# Substitutions in a minibinder against a bacterial DUF695 protein

The starting design is a 63-residue minibinder that sits against a strand and a helix of its target, a bacterial DUF695 domain-containing protein.

Starting design: MPKIVSLKVKGDEIEIVLEYDPGEPPNEVVADFKKLGWDQVSREPFEEDGKNYVKIVLRRRPR

Target: MPLWKLQPVKQLLKDDQWAVAEIQHTSGPGLIRFRQPVLAPRDCRSHPHRLSITWAYAEEGSGQQLPDNEVGQEMGRFEDHLTAAVEADAHAVLTGVLTFDGARQWVFYTRDVSEFADRLSRIPDYHGEPYPIELETDYDATWSYLRDQILGGVDTGA

Predicted complex (target, then binder):
Amino acid sequence: MPLWKLQPVKQLLKDDQWAVAEIQHTSGPGLIRFRQPVLAPRDCRSHPHRLSITWAYAEEGSGQQLPDNEVGQEMGRFEDHLTAAVEADAHAVLTGVLTFDGARQWVFYTRDVSEFADRLSRIPDYHGEPYPIELETDYDATWSYLRDQILGGVDTGA
Amino acid sequence: MPKIVSLKVKGDEIEIVLEYDPGEPPNEVVADFKKLGWDQVSREPFEEDGKNYVKIVLRRRPR
Repeated sequence: MPLWKLQPVKQLLKDDQWAVAEIQHTSGPGLIRFRQPVLAPRDCRSHPHRLSITWAYAEEGSGQQLPDNEVGQEMGRFEDHLTAAVEADAHAVLTGVLTFDGARQWVFYTRDVSEFADRLSRIPDYHGEPYPIELETDYDATWSYLRDQILGGVDTGA
Repeated sequence: MPKIVSLKVKGDEIEIVLEYDPGEPPNEVVADFKKLGWDQVSREPFEEDGKNYVKIVLRRRPR
């Protein structure tokens, strides 16, 4: 991968600008927090691996829209530790966070899945316990999942 | 080419699920983790919807 292709993601990380949007589904409202700008497909190629991390905090369909305060604080610590581990050298970038239907999903794009997993294994744990997370990955060199699956119904009026 | 489709990261263990094509065993992915200090401790192949998968458990090598 040519080094000049890293600059759009590095700038995204440096600028660190976020927006919030609300979505509506039959299961209730959801919240999306996402980085701006959303990069053009050609600018995404340096980080072609999507890695979605899901933390379930309530049963699907339970009607619970947000985690309670304690769980939300732990999710914040998890996010802080993980972004510190992977973003400082632009190994990965957190592009969006969806809170919907009893789960929170962090959408990262990374240069390499095995290195991401190794760094994740080394962050401070959850009070002596593993974080209750599951990871899914896919090759997505244009970040189409972010645009179509996460942001596809978002009114960008924010 | 084998690809990781899911992971679980729990302390000194990583569990990965790989999708692979016949004739392309998942050795390259395991080798990537081995370079980072993880050794394969189990391998359990399975099929779903006509696709080949393997669940691999990796454990962090002692120093």

The binder's first strand pairs with the target's strand through backbone hydrogen bonds, from binder Val5 and Leu7 to target Thr137 and Leu135. Binder Ile4, Leu7, Val9, Ile14, Phe33, Leu36, Trp38 and Arg60 meet the target helix between Val113 and Arg122.

All structures here are modeled, so every binding effect is a prediction, not a measurement. Each step makes substitutions in the reference, the best binder so far.

## Step 1

Q: Binder Lys3 forms a salt bridge with target Asp138, and Phe33 rests on target Ser114 and Ala117. Would K3H with F33Y strengthen the predicted grip?

A: No, the predicted grip weakens. His3 only grazes Asp138, while Tyr33 keeps the same partners. Either the lost salt bridge or the added hydroxyl could be responsible.

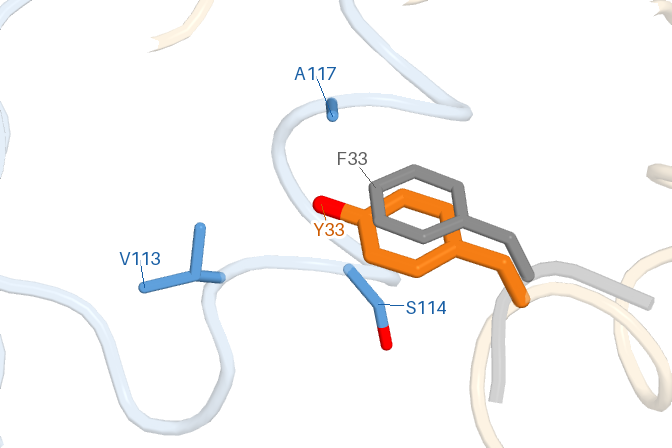
F33Y beside target Val113, Ser114 and Ala117, with the old side chain gray, the new one orange and target residues blue. Each close-up shows one of several predicted models, with close polar atoms joined by dashes; the text follows the consensus of the predictions, so the two can differ.

## Step 2

Q: Binder Asp32 lies near the like-charged target Asp112, while Arg60 hydrogen-bonds to target Ser121 and leans on Arg122. Do D32N and R60P damage the modeled interface?

A: Yes, predicted binding suffers badly, and no reliable pose emerges. Proline cannot replace arginine's hydrogen bonds and may distort the binder's last strand, though D32N could contribute.

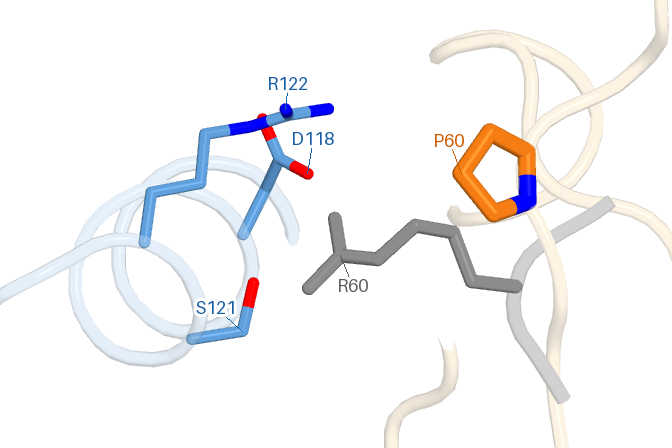
R60P near target Asp118, Ser121 and Arg122.

## Step 3

Q: Binder Ile4 touches target Val113, Lys8 grazes Glu134, Val9 meets Leu120 and Ser121, and Leu36 covers Ser114, Glu115 and Asp118. Do I4L, K8R, V9L and L36R sacrifice predicted strength?

A: Yes, much predicted strength is lost. The binder's placement becomes uncertain, so contacts cannot show which substitution is responsible.

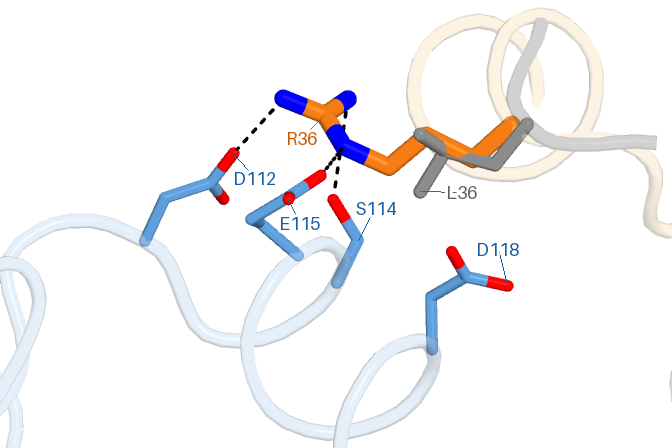
L36R near target Asp112, Ser114, Glu115 and Asp118.

## Step 4

Q: Binder Lys3 pairs with target Asp138. Is K3R expected to make a weaker binder?

A: Not weaker; it is predicted to be stronger, and becomes the reference. Arg3 keeps the salt bridge, and its broad guanidinium group may engage the carboxylate more favorably.

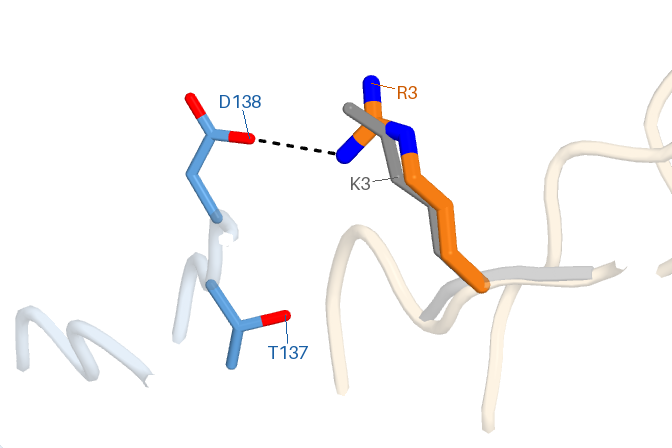
K3R beside target Thr137 and Asp138.

## Step 5

Q: Binder Ile14, on the second strand, sits against target Ala117. Would I14N tighten the modeled grip?

A: No, the modeled grip weakens greatly, with no dependable pose. A polar amide probably suits neither alanine's methyl group nor the binder's own hydrophobic packing.

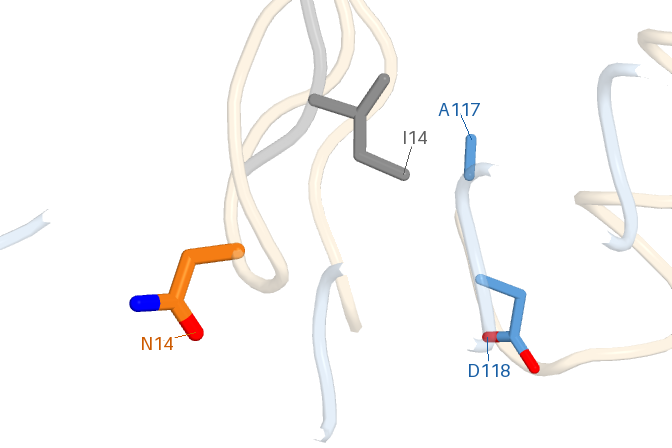
I14N, laid onto the earlier design's pose, near target Ala117 and Asp118.

## Step 6

Q: Binder Leu7 touches target Val113 and Leu135 and bonds to the latter's backbone. Does L7M damage the predicted interface?

A: No, predicted binding roughly holds, and the reference stays. Met7 keeps its Leu135 interactions but trades Val113 for target Ala117, while binder Val5 loses its backbone bond to target Thr137. Gains and losses may cancel.

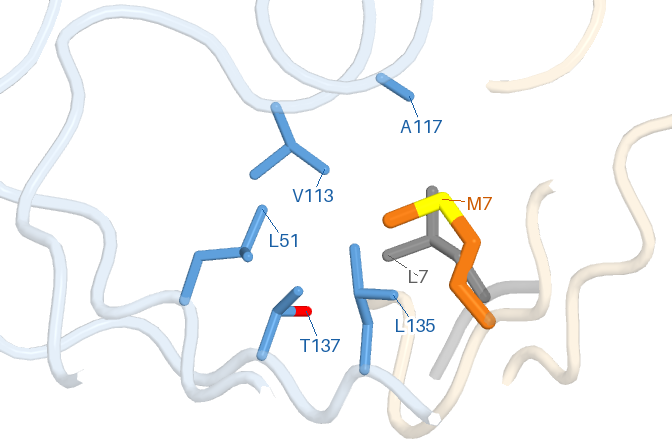
L7M among target Leu51, Val113, Ala117 and Leu135.

## Step 7

Q: Binder Ser6 and Lys8 skim the target strand, Leu7 meets target Val113 and Leu135, and Leu36 lies on the target helix. Do S6W, L7I, K8A and L36M cost predicted strength?

A: Yes, the predicted loss is large, and the pose is uncertain. Isoleucine's branch near the backbone may fit position 7 poorly, but no substitution is isolated.

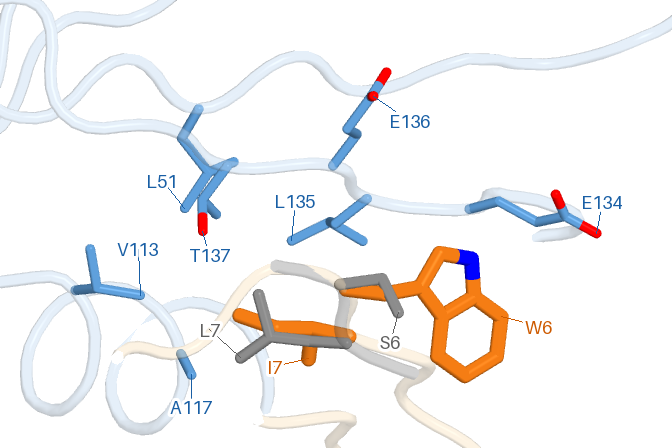
L7I and S6W near target Leu51, Val113, Ala117 and Glu134 through Thr137.

## Step 8

Q: Binder Ile4 touches target Val113, Ser6 skims Leu135 through Thr137, Leu7 meets Val113 and Leu135, and Lys10 rests on Pro130. Are I4V, S6R, L7M and K10R expected to weaken binding?

A: No, predicted binding is stronger, and this becomes the reference. Met7 now spans target Leu51, Val113, Ala117 and Leu135. Val4 and Arg10 keep their predecessors' contacts, and Arg6 only brushes the strand. The smaller Val4 may let methionine settle into this hydrophobic patch, although the gain belongs to the whole set.

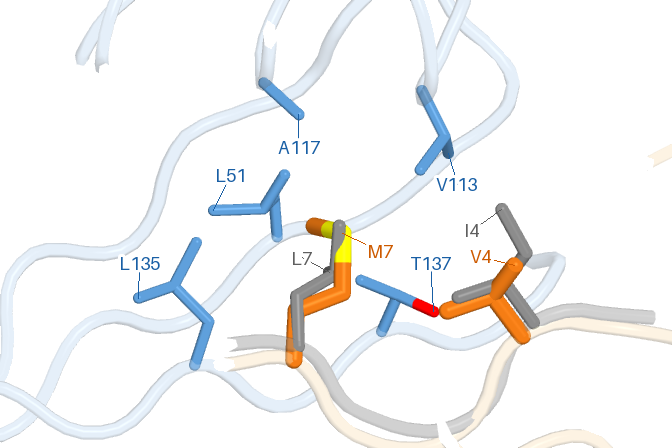
L7M and I4V among target Leu51, Val113, Ala117, Leu135 and Thr137.

## Step 9

Q: Binder Arg3 pairs with target Asp138, Val4 touches Val113, Arg6 brushes the target strand, and Met7 fills the hydrophobic patch. Would R3K, V4I, R6S and M7L strengthen the predicted grip?

A: No, the predicted grip weakens. Leu7 misses target Leu51 and Ala117, which may explain part of the decline, and the gain from step 4 is also undone. K10R, the only substitution left, cannot match the reference alone.

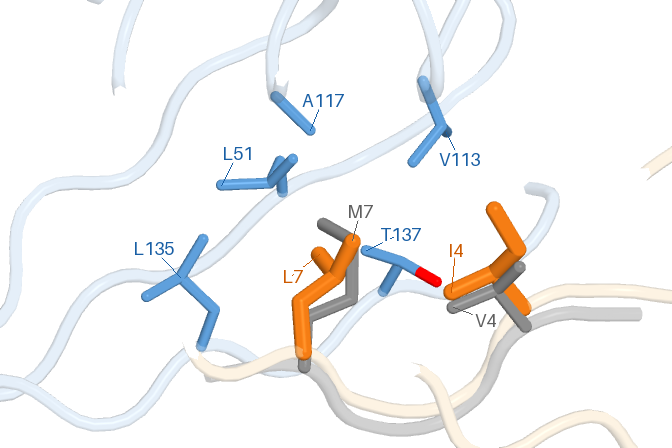
M7L and V4I among target Leu51, Val113, Ala117, Leu135 and Thr137.

## Step 10

Q: Binder Phe33 lies over target Ser114 and Ala117. Does F33Q harm the modeled interface?

A: Yes, predicted binding suffers severely, leaving no trustworthy pose. These small target residues probably offer a shallow surface that a flat ring covers better than a flexible amide.

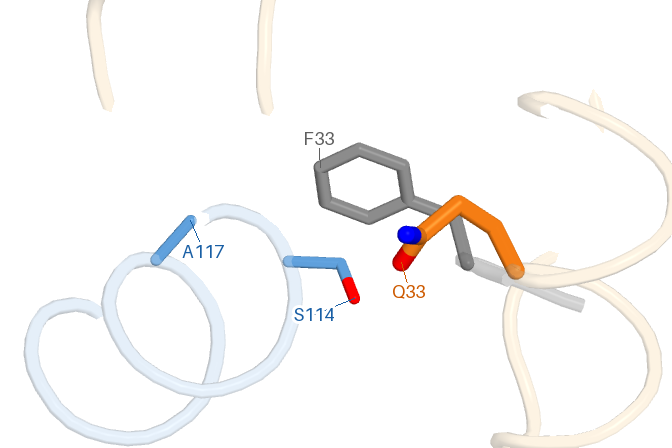
F33Q, laid onto the earlier design's pose, beside target Ser114 and Ala117.

## Step 11

Q: Binder Lys8 scarcely reaches target Glu134. Does K8R sacrifice predicted strength?

A: No, predicted strength is roughly preserved, and the reference stays. Arg8 lies against Glu134 and forms a salt bridge, but the cost of shedding water may offset that attraction.

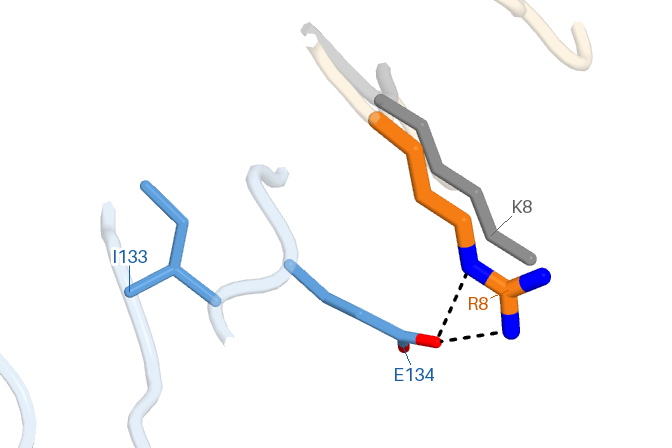
K8R beside target Ile133 and Glu134.

## Step 12

Q: Binder Met7 contacts target Leu51, Val113, Ala117 and Leu135. Is M7V expected to make a weaker binder?

A: Yes, it is predicted to be far weaker. Val7 retains only the contact and backbone bond with Leu135. Valine seems too short to fill the patch, and strand pairing apparently cannot compensate.

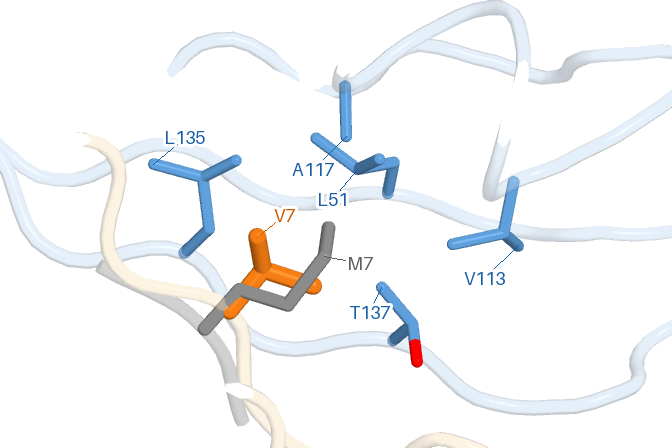
M7V among target Leu51, Val113, Ala117 and Leu135.

## Step 13

Q: Binder Val9 nestles against target Leu120 and Ser121. Would V9L strengthen the modeled grip?

A: No, the modeled grip weakens. Leu9 keeps the same partners, and binder Arg60 even gains a hydrogen bond to Ser121's backbone. The contacts do not explain the decline, though leucine may crowd the site.

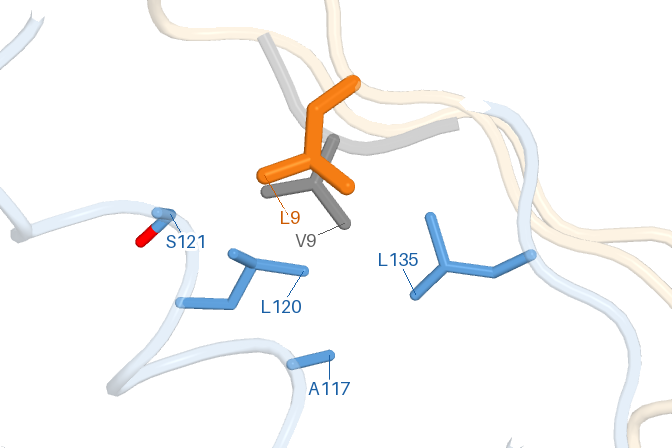
V9L near target Ala117, Leu120, Ser121 and Leu135.

## Step 14

Q: Binder Phe33 and Leu36 together cover target Ser114, Glu115, Ala117 and Asp118. Do F33E and L36K damage the predicted interface?

A: Yes, predicted binding suffers greatly, and no clear pose remains. Lysine might seem suited to the nearby acids, but burying charges in place of hydrophobic groups is probably costly. The individual effects are not separated.

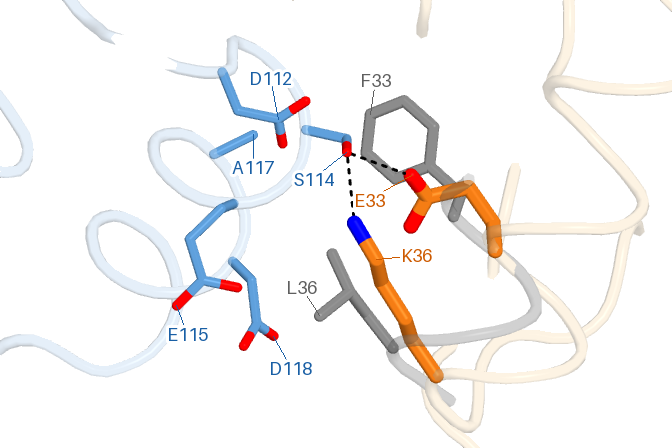
L36K and F33E near target Asp112, Ser114, Glu115, Ala117 and Asp118.

## Step 15

Q: Binder Val5 shares a backbone hydrogen bond with target Thr137. Does V5I give up predicted strength?

A: No, predicted strength is about the same, and the reference stays. Ile5 keeps the bond, plausibly because both residues favor strands and the interaction uses only the backbone.

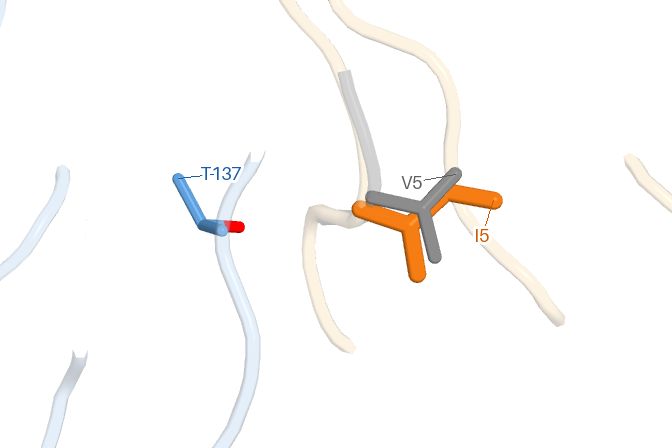
V5I beside target Thr137.

## Step 16

Q: Binder Lys8 grazes target Glu134, and Phe33 covers target Ser114 and Ala117. Are K8R and F33M expected to weaken binding?

A: Yes, predicted binding is much weaker. Met33 loses Ala117, and binder Arg3, Val5 and Leu36 lose their respective links to target Asp138, Thr137 and Glu115. New salt bridges from binder Arg6 and Arg8 to Glu134 do not compensate, nor do new contacts from binder Val29 to target Val113 and Ser114. Since K8R alone is neutral, losing the ring is the likelier cause.

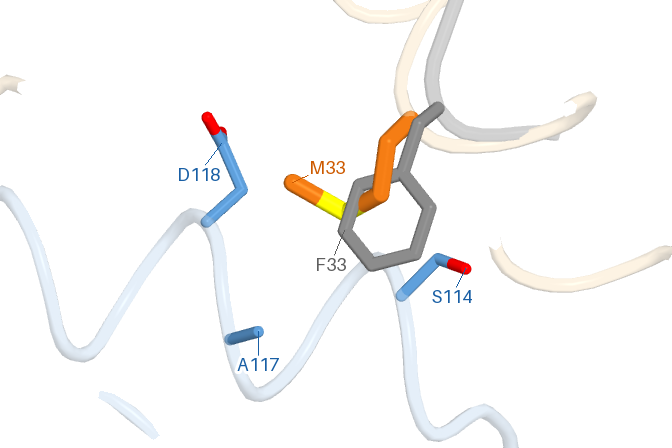
F33M beside target Ser114, Ala117 and Asp118.

## Step 17

Q: Binder Pro25, in a loop, and Gln40, on the third strand, make no lasting contact with the target. Would P25N and Q40E strengthen the predicted grip?

A: Yes, predicted binding strengthens, and this becomes the reference. Neither new residue steadily engages the target, and binder Arg3 loses its salt bridge to target Asp138. The contacts leave the gain unexplained; an effect on the binder's fold or overall charge is possible.

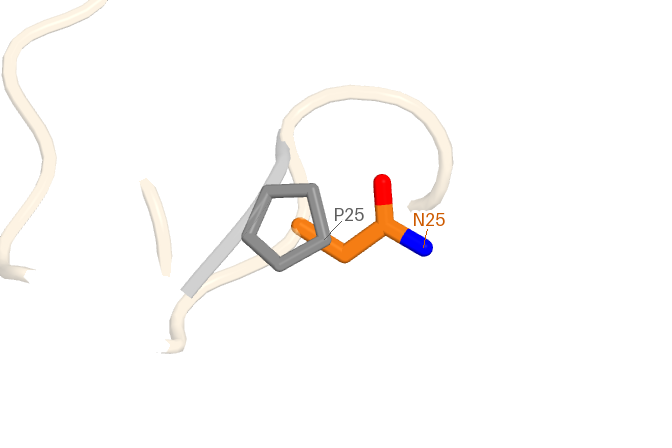
P25N, with no target residue close enough to be drawn.

## The final design and what the target wants

The best design is the reference from step 17. It carries K3R, I4V, S6R, L7M, K10R, P25N and Q40E, has a confidently modeled interface, and is predicted to bind far better than the start.

Final design: MPRVVRMKVRGDEIEIVLEYDPGENPNEVVADFKKLGWDEVSREPFEEDGKNYVKIVLRRRPR

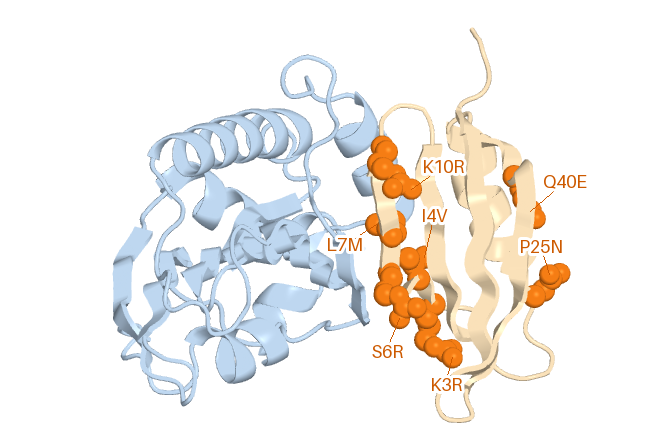
The final complex, with the target pale blue, the binder pale orange and side chains that differ from the start as orange spheres.

The predictions favor a binder strand paired with target Leu135 and Thr137, with hydrophobic side chains fitted against the neighboring helix. At binder position 7 they favor methionine reaching toward target Leu51 and Ala117, though its advantage appears only alongside other substitutions. They also favor phenylalanine at 33, compact valine at 9 and hydrophobic isoleucine at 14.

Binder Val4, Arg10, Leu36, Trp38 and Arg60 complete the modeled interface, the last two supplying hydrogen bonds to target Asp118 and Ser121, but none of these positions is tested alone. Arginine is favored over lysine at binder position 3, although its salt bridge does not persist, and positions 5 and 8 tolerate conservative substitutions.

The predictions argue against shortening position 7, enlarging 9, making 14 polar or removing the ring at 33. Proline at 60 and a positive charge at 36 are suspect too, but appear only in combinations. Extra salt bridges to target Glu134 bring no clear predicted gain, so well-fitted hydrophobic contact comes first.